The problem at this site is to cover a greasy helical surface while also accommodating the polar loops beside it. The target is a flavodoxin from a Clostridiaceae bacterium, and the binder is a three-helix miniprotein of 64 residues. All structures here are computed, and every change in binding is a prediction rather than a measurement.

Target sequence: MRSAIYYYSLEGNTQKIAEKIAEGTQRDVCRLVAQRSYPKNGLKYFFGGMDVVLKRTPKLEPLTKRPETFDLIVLATPVWADSYAPAIRSFLKEHNLSGKKIILVATTSGGDAGKCFKAMKASLGESEVVGEYTVKSPVAENEKEANAVVEKIRKRLNE

Starting binder: NEKDKEMAEEFEEEFEELMDEAEEKYEDEEERKEFLEKAKELFEKFSKYLPNEVLDYFDEFFSN

A model of the two together, with the target as the first chain:
């Protein structure tokens, strides 16, 4: 079963989790890069949240690997405005994941990721979500818990 | 309707301008207060054309 990790990360937390999941493996790790950036100040959360509620689909830089070629996709996002990042919306709009197994990973500063997962599943159609995992951010301040979650994900990927 | 669609597109254009401005400005607390006043004026201008989710986020964002 071929698997890959697709993620969006603004501040590196989700990136760190994606890299930990793939560490020591041959799994592809593909960062989603939107062509629109956010300000580097406290206003980034305002603009990020507004993009979520406006349901924006920013243009993505070309992917190095097309998700259609994998049997299982790990899809990782920070939680923004109780939902998933706009780059993830663009990815889901541009690629049909029907028939694939999906693992959802959300990084959150303290909230529950349930609404985020619900929104992602609503966008996935007939895909089979086989796991939902939450990691508390900042990852650097929650490394023990983050590593335990990563270990669960890695075990799930090897099943 | 087409008018609501045109006004929503105009809002998105003005929102993009605010975002571009924020990349160049609004580094400290006083500058952020200026941004918030501009954002408030923008939302008031387009409020009847915006989804409730957008209006609710704005209210919630600035309540915390």
């Amino acid at each position: 079963m071929r698997s890959a990790i697709y993620y969006y990360s603004l501040e590196g937390n989700t990136q760190k989790i994606a890299e930990k999941i793939a560490e020591g493996t041959q799994r592809d790790v593909c960062r989603l890069v939107a062509q629109r950036s956010y300000p580097k100040n406290g206003l980034k959360y305002f603009f990020g949240g507004m993009d979520v509620v406006l349901k924006r689909t920013p243009k993505l830089e070309p992917l190095t690997k097309r998700p259609e070629t994998f049997d299982l996709i790990v899809l990782a996002t920070p939680v923004w405005a109780d939902s998933y990042a706009p780059a993830i919306r663009s990815f889901l709009k541009e690629h049909n994941l029907s028939g694939k197994k999906i693992i959802l990973v959300a990084t959150t500063s303290g909230g529950d990721a349930g609404k985020c997962f619900k929104a992602m599943k609503a966008s996935l159609g007939e895909s089979e979500v086989v796991g939902e995992y939450t990691v508390k951010s900042p990852v650097a301040e929650n490394e023990k818990e983050a590593n335990a979650v990563v270990e669960k994900i890695r075990k799930r990927l090897n099943e | 309707n087409e008018k609501d669609k045109e006004m929503a597109e105009e809002f998105e254009e003005e929102f993009e301008e605010l975002m571009d401005e924020a990349e160049e400005k609004y580094e400290d607390e006083e500058e952020r207060k200026e941004f918030l006043e501009k954002a408030k004026e923008l939302f008031e201008k387009f409020s009847k054309y915006l989804p409730n989710e957008v209006l609710d986020y704005f209210d919630e964002f600035f309540s915390n």

The target's helical face presents L43, Y45, F46, F47, M50, V53 and L54, flanked by a loop running from R36 to N41 and by R56. The starting binder, our first lead, meets that face largely with aromatic rings, while its E16 and D20 pair with the arginines.

The first candidate, F11->H with E16->L and F35->L, appears to compromise binding. In the lead, the binder's F11 rests on the target's L54, E16 forms salt bridges with R36 and R56, and F35 covers L43, F46 and F47. The candidate has no reliable docked position, so its contacts are unknown. Losing a charge and shrinking hydrophobic side chains could both contribute.

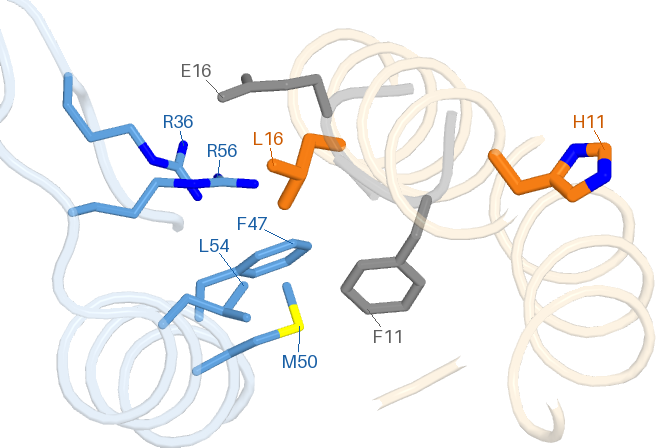
E16->L and F11->H near target R36, L54 and R56, with old side chains gray, new ones orange and target residues blue. These views use one predicted model apiece and draw its polar contacts as dashes; a bond that most other predictions lack is treated as absent in the text.

E16->M with L18->Q yields a binder predicted to grip the target less firmly than the current lead, and it cannot be placed with confidence. Methionine cannot replace the salt bridges of E16, and glutamine puts a polar group where L18 grazes the target's F47. Either could be responsible.

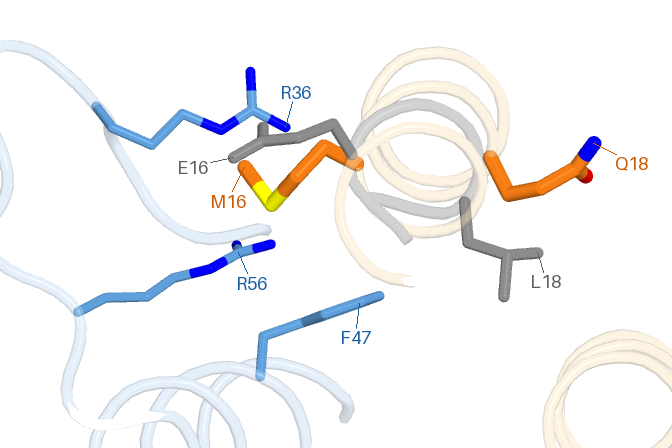
E16->M and L18->Q overlaid on the lead's pose, with target R36, F47 and R56.

For the candidate carrying E12->R, E23->D and F58->L, binding probably deteriorates, and no dependable complex emerges. In the lead, E12 brushes the target's R56, E23 lies against P39 and F58 against F46. An arginine facing R56 might be repelled, but these substitutions cannot be judged separately.

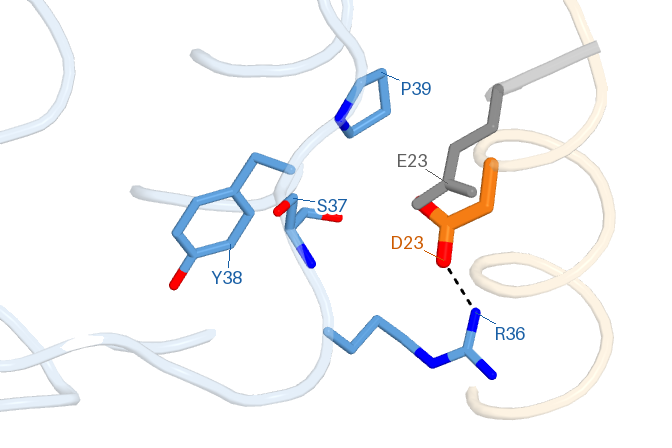
E23->D beside target R36, S37, Y38 and P39.

M19->I on its own appears detrimental to binding. The binder's M19 lies between the target's R36 and F47, where the polar loop meets the hydrophobic face. The isoleucine's placement is uncertain, but evidently hydrophobicity alone is not enough here. Its branch close to the backbone may fit poorly where a flexible methionine can adapt.

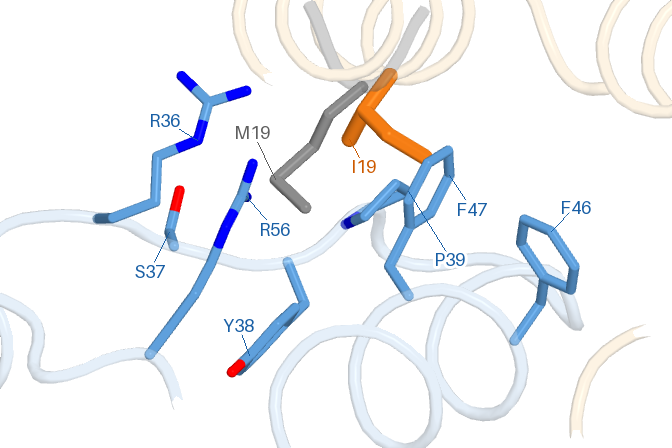
M19->I overlaid on the lead's pose, with target R36, S37, P39 and F47.

Next come F11->R and F15->W: predicted binding falls below that of the current lead, with no well-defined pose. F15 sits among the target's F47, M50, L54 and R56, and tryptophan may crowd that space. Arginine at 11, meanwhile, brings a charge to the spot facing L54.

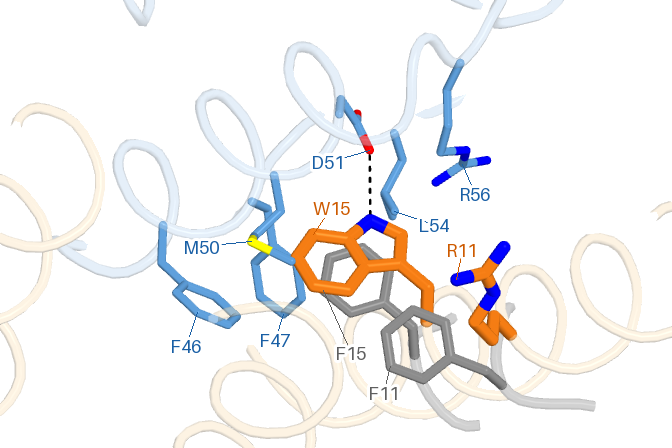
F15->W and F11->R near target F47, M50, L54 and R56.

The pair F15->S and F43->Y appears to weaken binding, and the docking is again unresolved. Serine removes most of the nonpolar surface that F15 offers the target's F47 and M50. Tyrosine adds a hydroxyl where the binder's F43 meets F46 and M50, and burying a hydroxyl without a partner is usually costly.

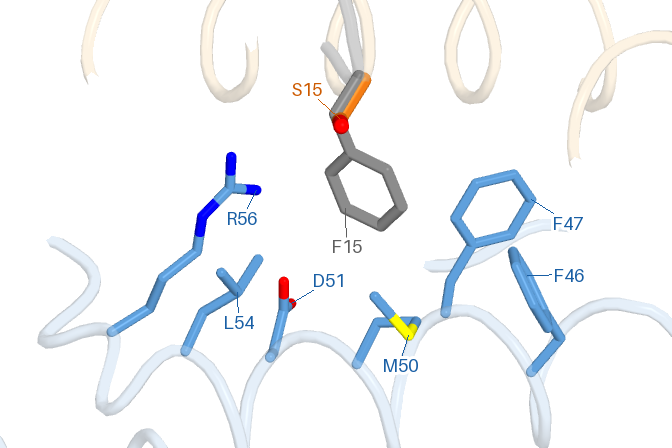
F15->S overlaid on the lead's pose, with target F47, M50, L54 and R56.

M19->N gives a binder expected to hold the target more firmly, and it becomes the current lead. Where methionine merely leans on R36 and F47, asparagine hydrogen-bonds to the target's R36 and to the backbone of S37 while staying against F47. The binder's L18 also settles onto F47 and E23 onto Y38, although E16 and D20 lose their salt bridges to R36. A small amide seems well suited to this boundary, since it can satisfy the loop without leaving the ring.

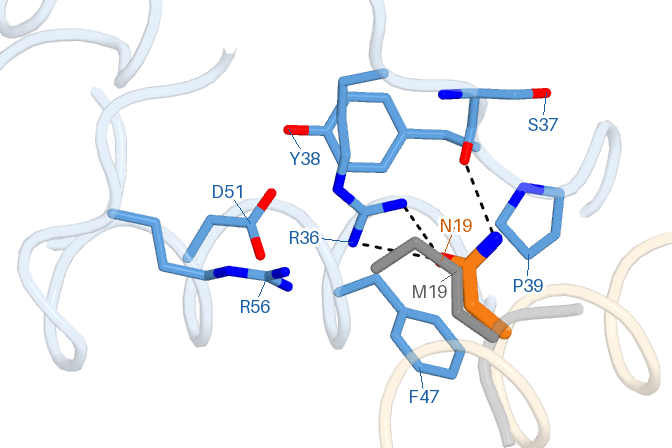
M19->N with target R36, S37, Y38, P39 and F47.

With Y26->W, binding probably persists unchanged. The tyrosine, in a binder loop, touches the target's L43, and tryptophan extends this to N41. Other contacts shift both ways: the binder's A22 gains L43 and Y57 gains F46, but E23 loses Y38 and its hydrogen bond to S37, and F35 leaves F46. These may simply cancel, and the lead keeps its tyrosine.

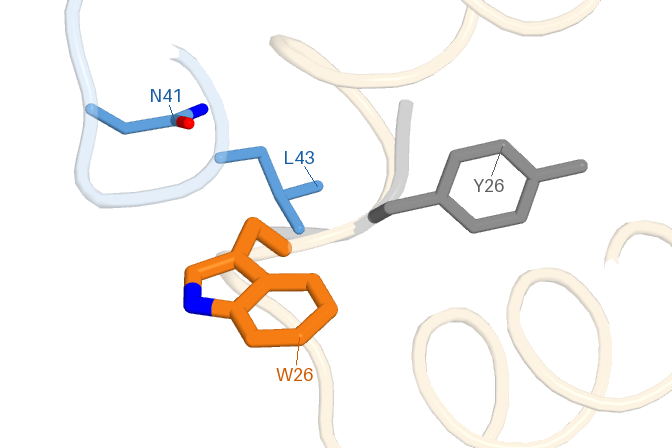
Y26->W beside target N41 and L43.

The combination of E12->W, N19->W and F43->L appears severely detrimental to binding, and no credible complex is found. It gives up the salt bridge that E12 now makes with the target's R56, replaces the hydrogen-bonding amide at 19 with a bulky ring, and shrinks the side chain covering F46 and M50. The damage may well be shared.

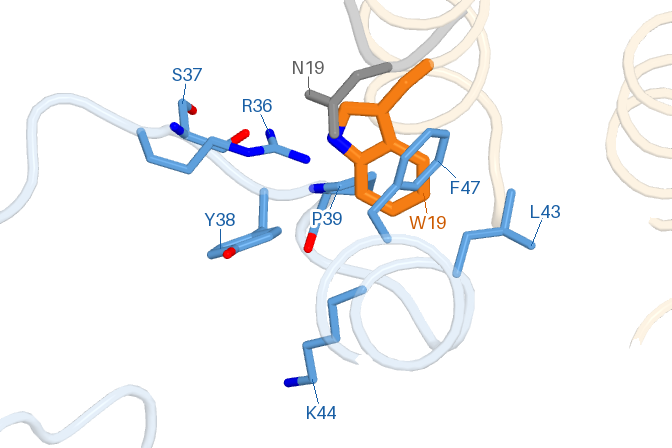
N19->W overlaid on the lead's pose, with target R36, S37, P39 and F47.

Then N19->I, E23->K and Y57->F: computed binding drops far below the current lead's, leaving the pose uncertain. Isoleucine cannot make the side-chain hydrogen bonds of N19, and it has already fared poorly alone. Lysine reverses the charge of E23, which hydrogen-bonds to the target's S37 and lies along Y38 and P39. Any effect of removing the hydroxyl from Y57, which sits over G49, M50 and V53, is masked.

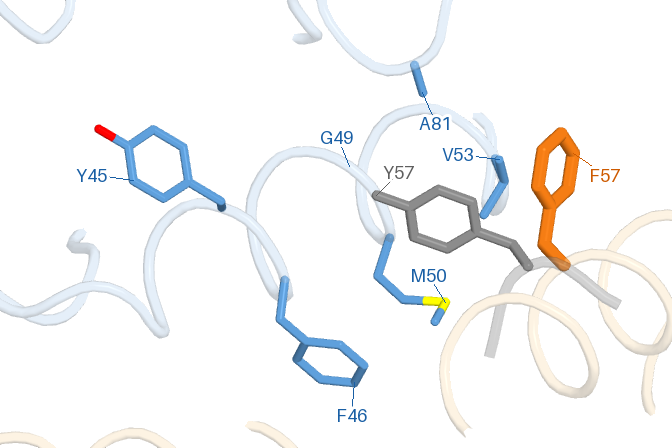
Y57->F overlaid on the lead's pose, with target F46, G49, M50, V53 and A81.

Y57->F together with F58->A appears to boost binding, and both are carried forward. The binder's F57 keeps the target's G49, M50 and V53 and adds F46 and A81. A58 makes no lasting contact where F58 met F46, and the binder's F61 and F62 lose Y45 and F46, respectively. Glycine has no side chain, so G49 offers a flat spot for a ring, and trimming the neighbor at 58 may let that ring seat better. Neither substitution is tested alone, so the gain belongs to the pair.

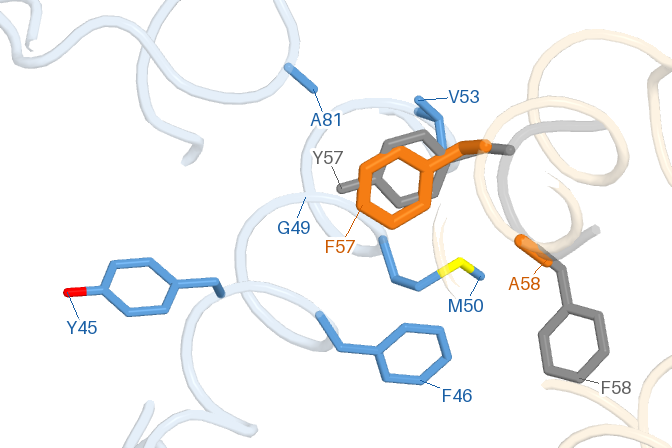
Y57->F and F58->A with target Y45, F46, G49, M50, V53 and A81.

L18->K with F57->M produces a binder predicted to grip far less firmly, with no trustworthy placement. Lysine brings a charge to where L18 meets the target's F47, and methionine exchanges the broad ring over G49 and its neighbors for a thin, flexible chain. Both plausibly erode the hydrophobic interface.

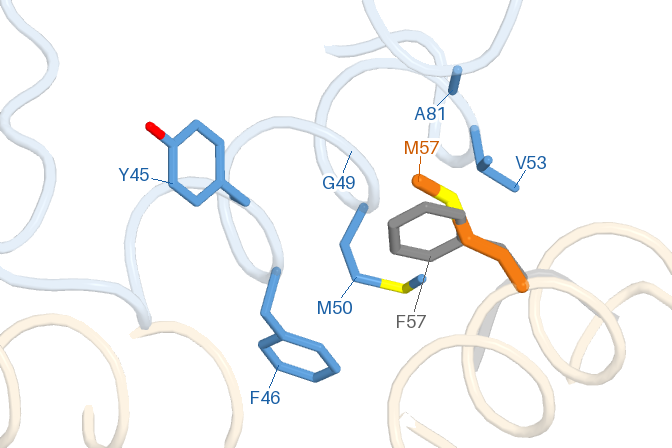
F57->M with target F46, G49, M50, V53 and A81.

For the candidate with F15->L, E16->D and E23->D, binding probably improves, and it takes over as the current lead. L15 retains the target's F47 and M50 but gives up the phenylalanine's reach to F46, L54 and R56. D16 forms a salt bridge with R56, which E16 by now only skims. D23 stays on P39 and trades its contacts with S37 and Y38 for a hydrogen bond to the backbone of K40. The binder's N19 also reaches P39, and the A22 backbone hydrogen-bonds to N41. Shorter side chains may let the first helix sit more snugly, though no single one can be credited.

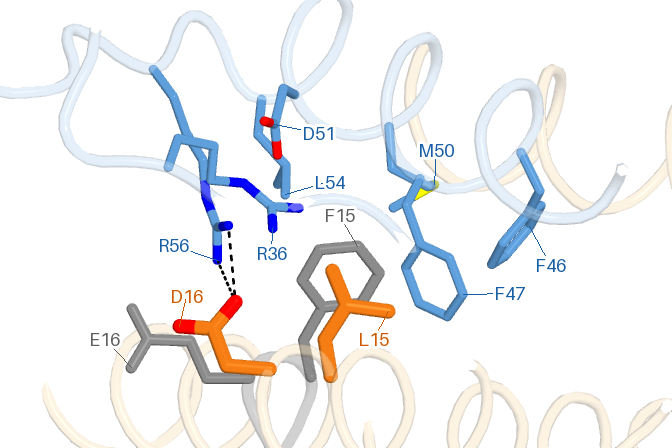
F15->L and E16->D with target F47, M50, L54 and R56.

E12->H appears inconsequential for binding and is not kept. The salt bridge to the target's R56 becomes a hydrogen bond, and the histidine also touches L54. Elsewhere the binder's F11 loses M50, A22 loses F47 and R32 loses L43. Position 12 therefore seems not to require a charge, at least with this polar replacement.

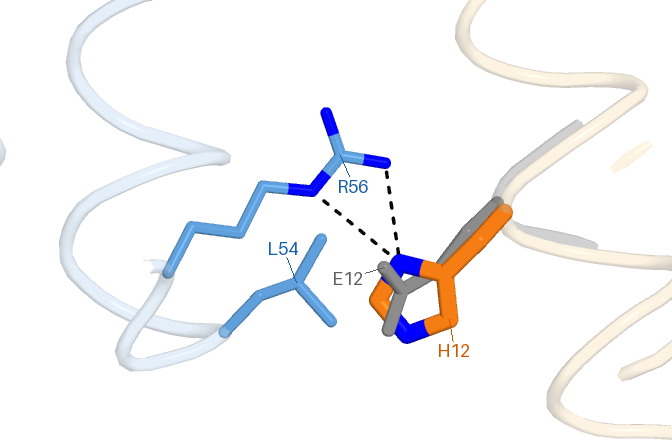
E12->H beside target L54 and R56.

Now N19->D, Y26->W and A58->E: modelled binding deteriorates sharply against the current lead. D19 forms a salt bridge with the target's R36 and stays on F47, but loses P39 and the hydrogen bond to the S37 backbone. W26 again touches N41 and L43, and E58 finds no stable partner. The binder's L18, R32 and F35 also slip off F47, L43 and F46, respectively. Because W26 is neutral in an earlier lead, suspicion falls on the new acids. Aspartate cannot donate a hydrogen bond as asparagine can, and either charge may be costly beside the hydrophobic face.

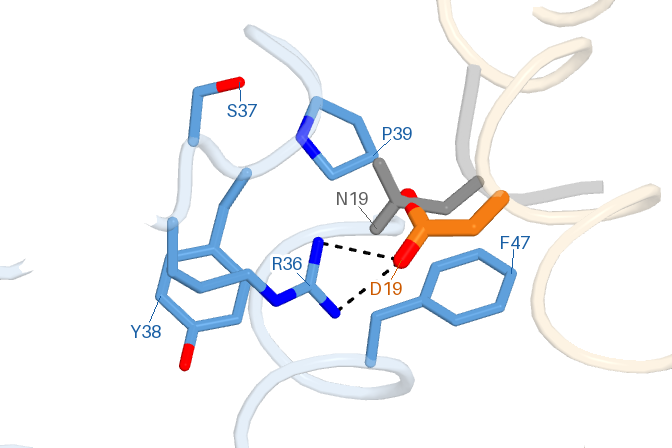
N19->D with target R36, S37, P39 and F47.

F61->Y appears neutral for binding, and the lead stands. Either ring rests against the target's F46, and the added hydroxyl gains no partner on the target, perhaps because it points toward solvent.

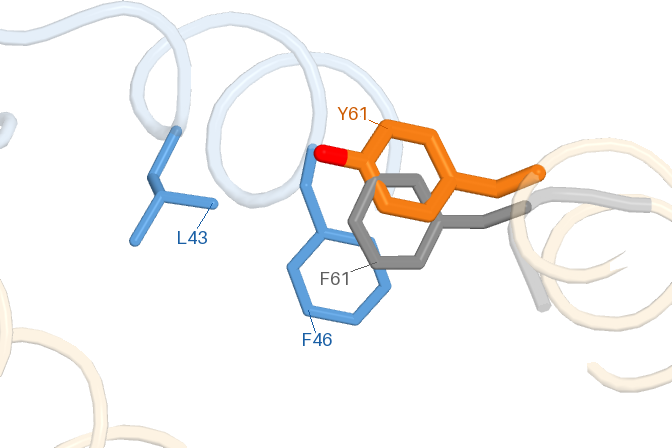
F61->Y near target L43 and F46.

D16->N with F61->Y gives a binder expected to grip less firmly than the current lead. Y61 still meets the target's F46, but the salt bridge from position 16 to R56 becomes a hydrogen bond, and the binder's R32 loses L43. Since F61->Y is neutral alone, D16->N is the likely cause. Asparagine is nearly the same shape as aspartate, which suggests that the charge itself matters here.

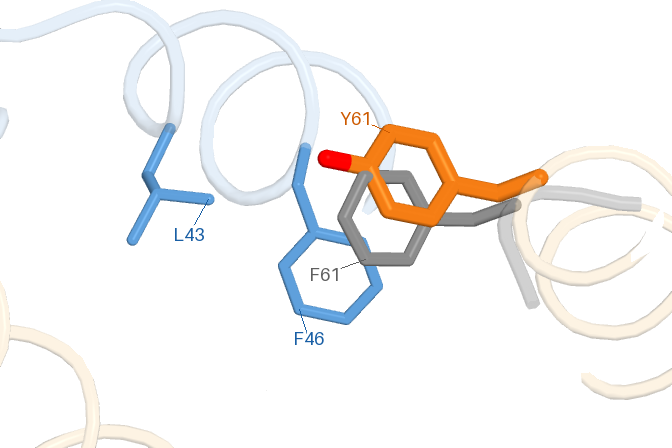
F61->Y, as paired with D16->N, near target L43 and F46.

The best design overall carries F15->L, E16->D, M19->N, E23->D, Y57->F and F58->A. It is predicted to bind far better than the starting binder, through a confidently modelled interface.

Final binder: NEKDKEMAEEFEEELDELNDEADEKYEDEEERKEFLEKAKELFEKFSKYLPNEVLDFADEFFSN

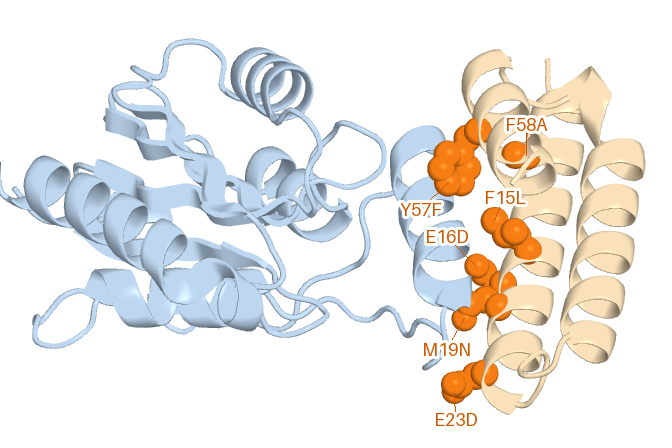
The whole final complex, with the target pale blue, the binder pale orange and side chains that differ from the start as orange spheres.

The predictions favor a binder that covers the target's helical face with nonpolar side chains: leucines at 15 and 18 against F47, phenylalanines at 35 and 43 around F46, F11 and V54 against M50 and L54, and F57 over G49, paired with a small residue at 58. Much of that preference rests on combined substitutions. The evidence is cleaner at the polar rim, where the models prefer asparagine at 19, bonded to R36 and the S37 backbone, and a negative charge at 16 facing R56. D23 complements them at the K40 backbone, while positions 12, 26 and 61 tolerate the conservative or polar alternatives H, W and Y, respectively. The predictions argue against isoleucine at 19 and against neutralizing 16. More tentatively, they also disfavor bulk or charge at 19, tryptophan or serine at 15, and new charges against the hydrophobic face.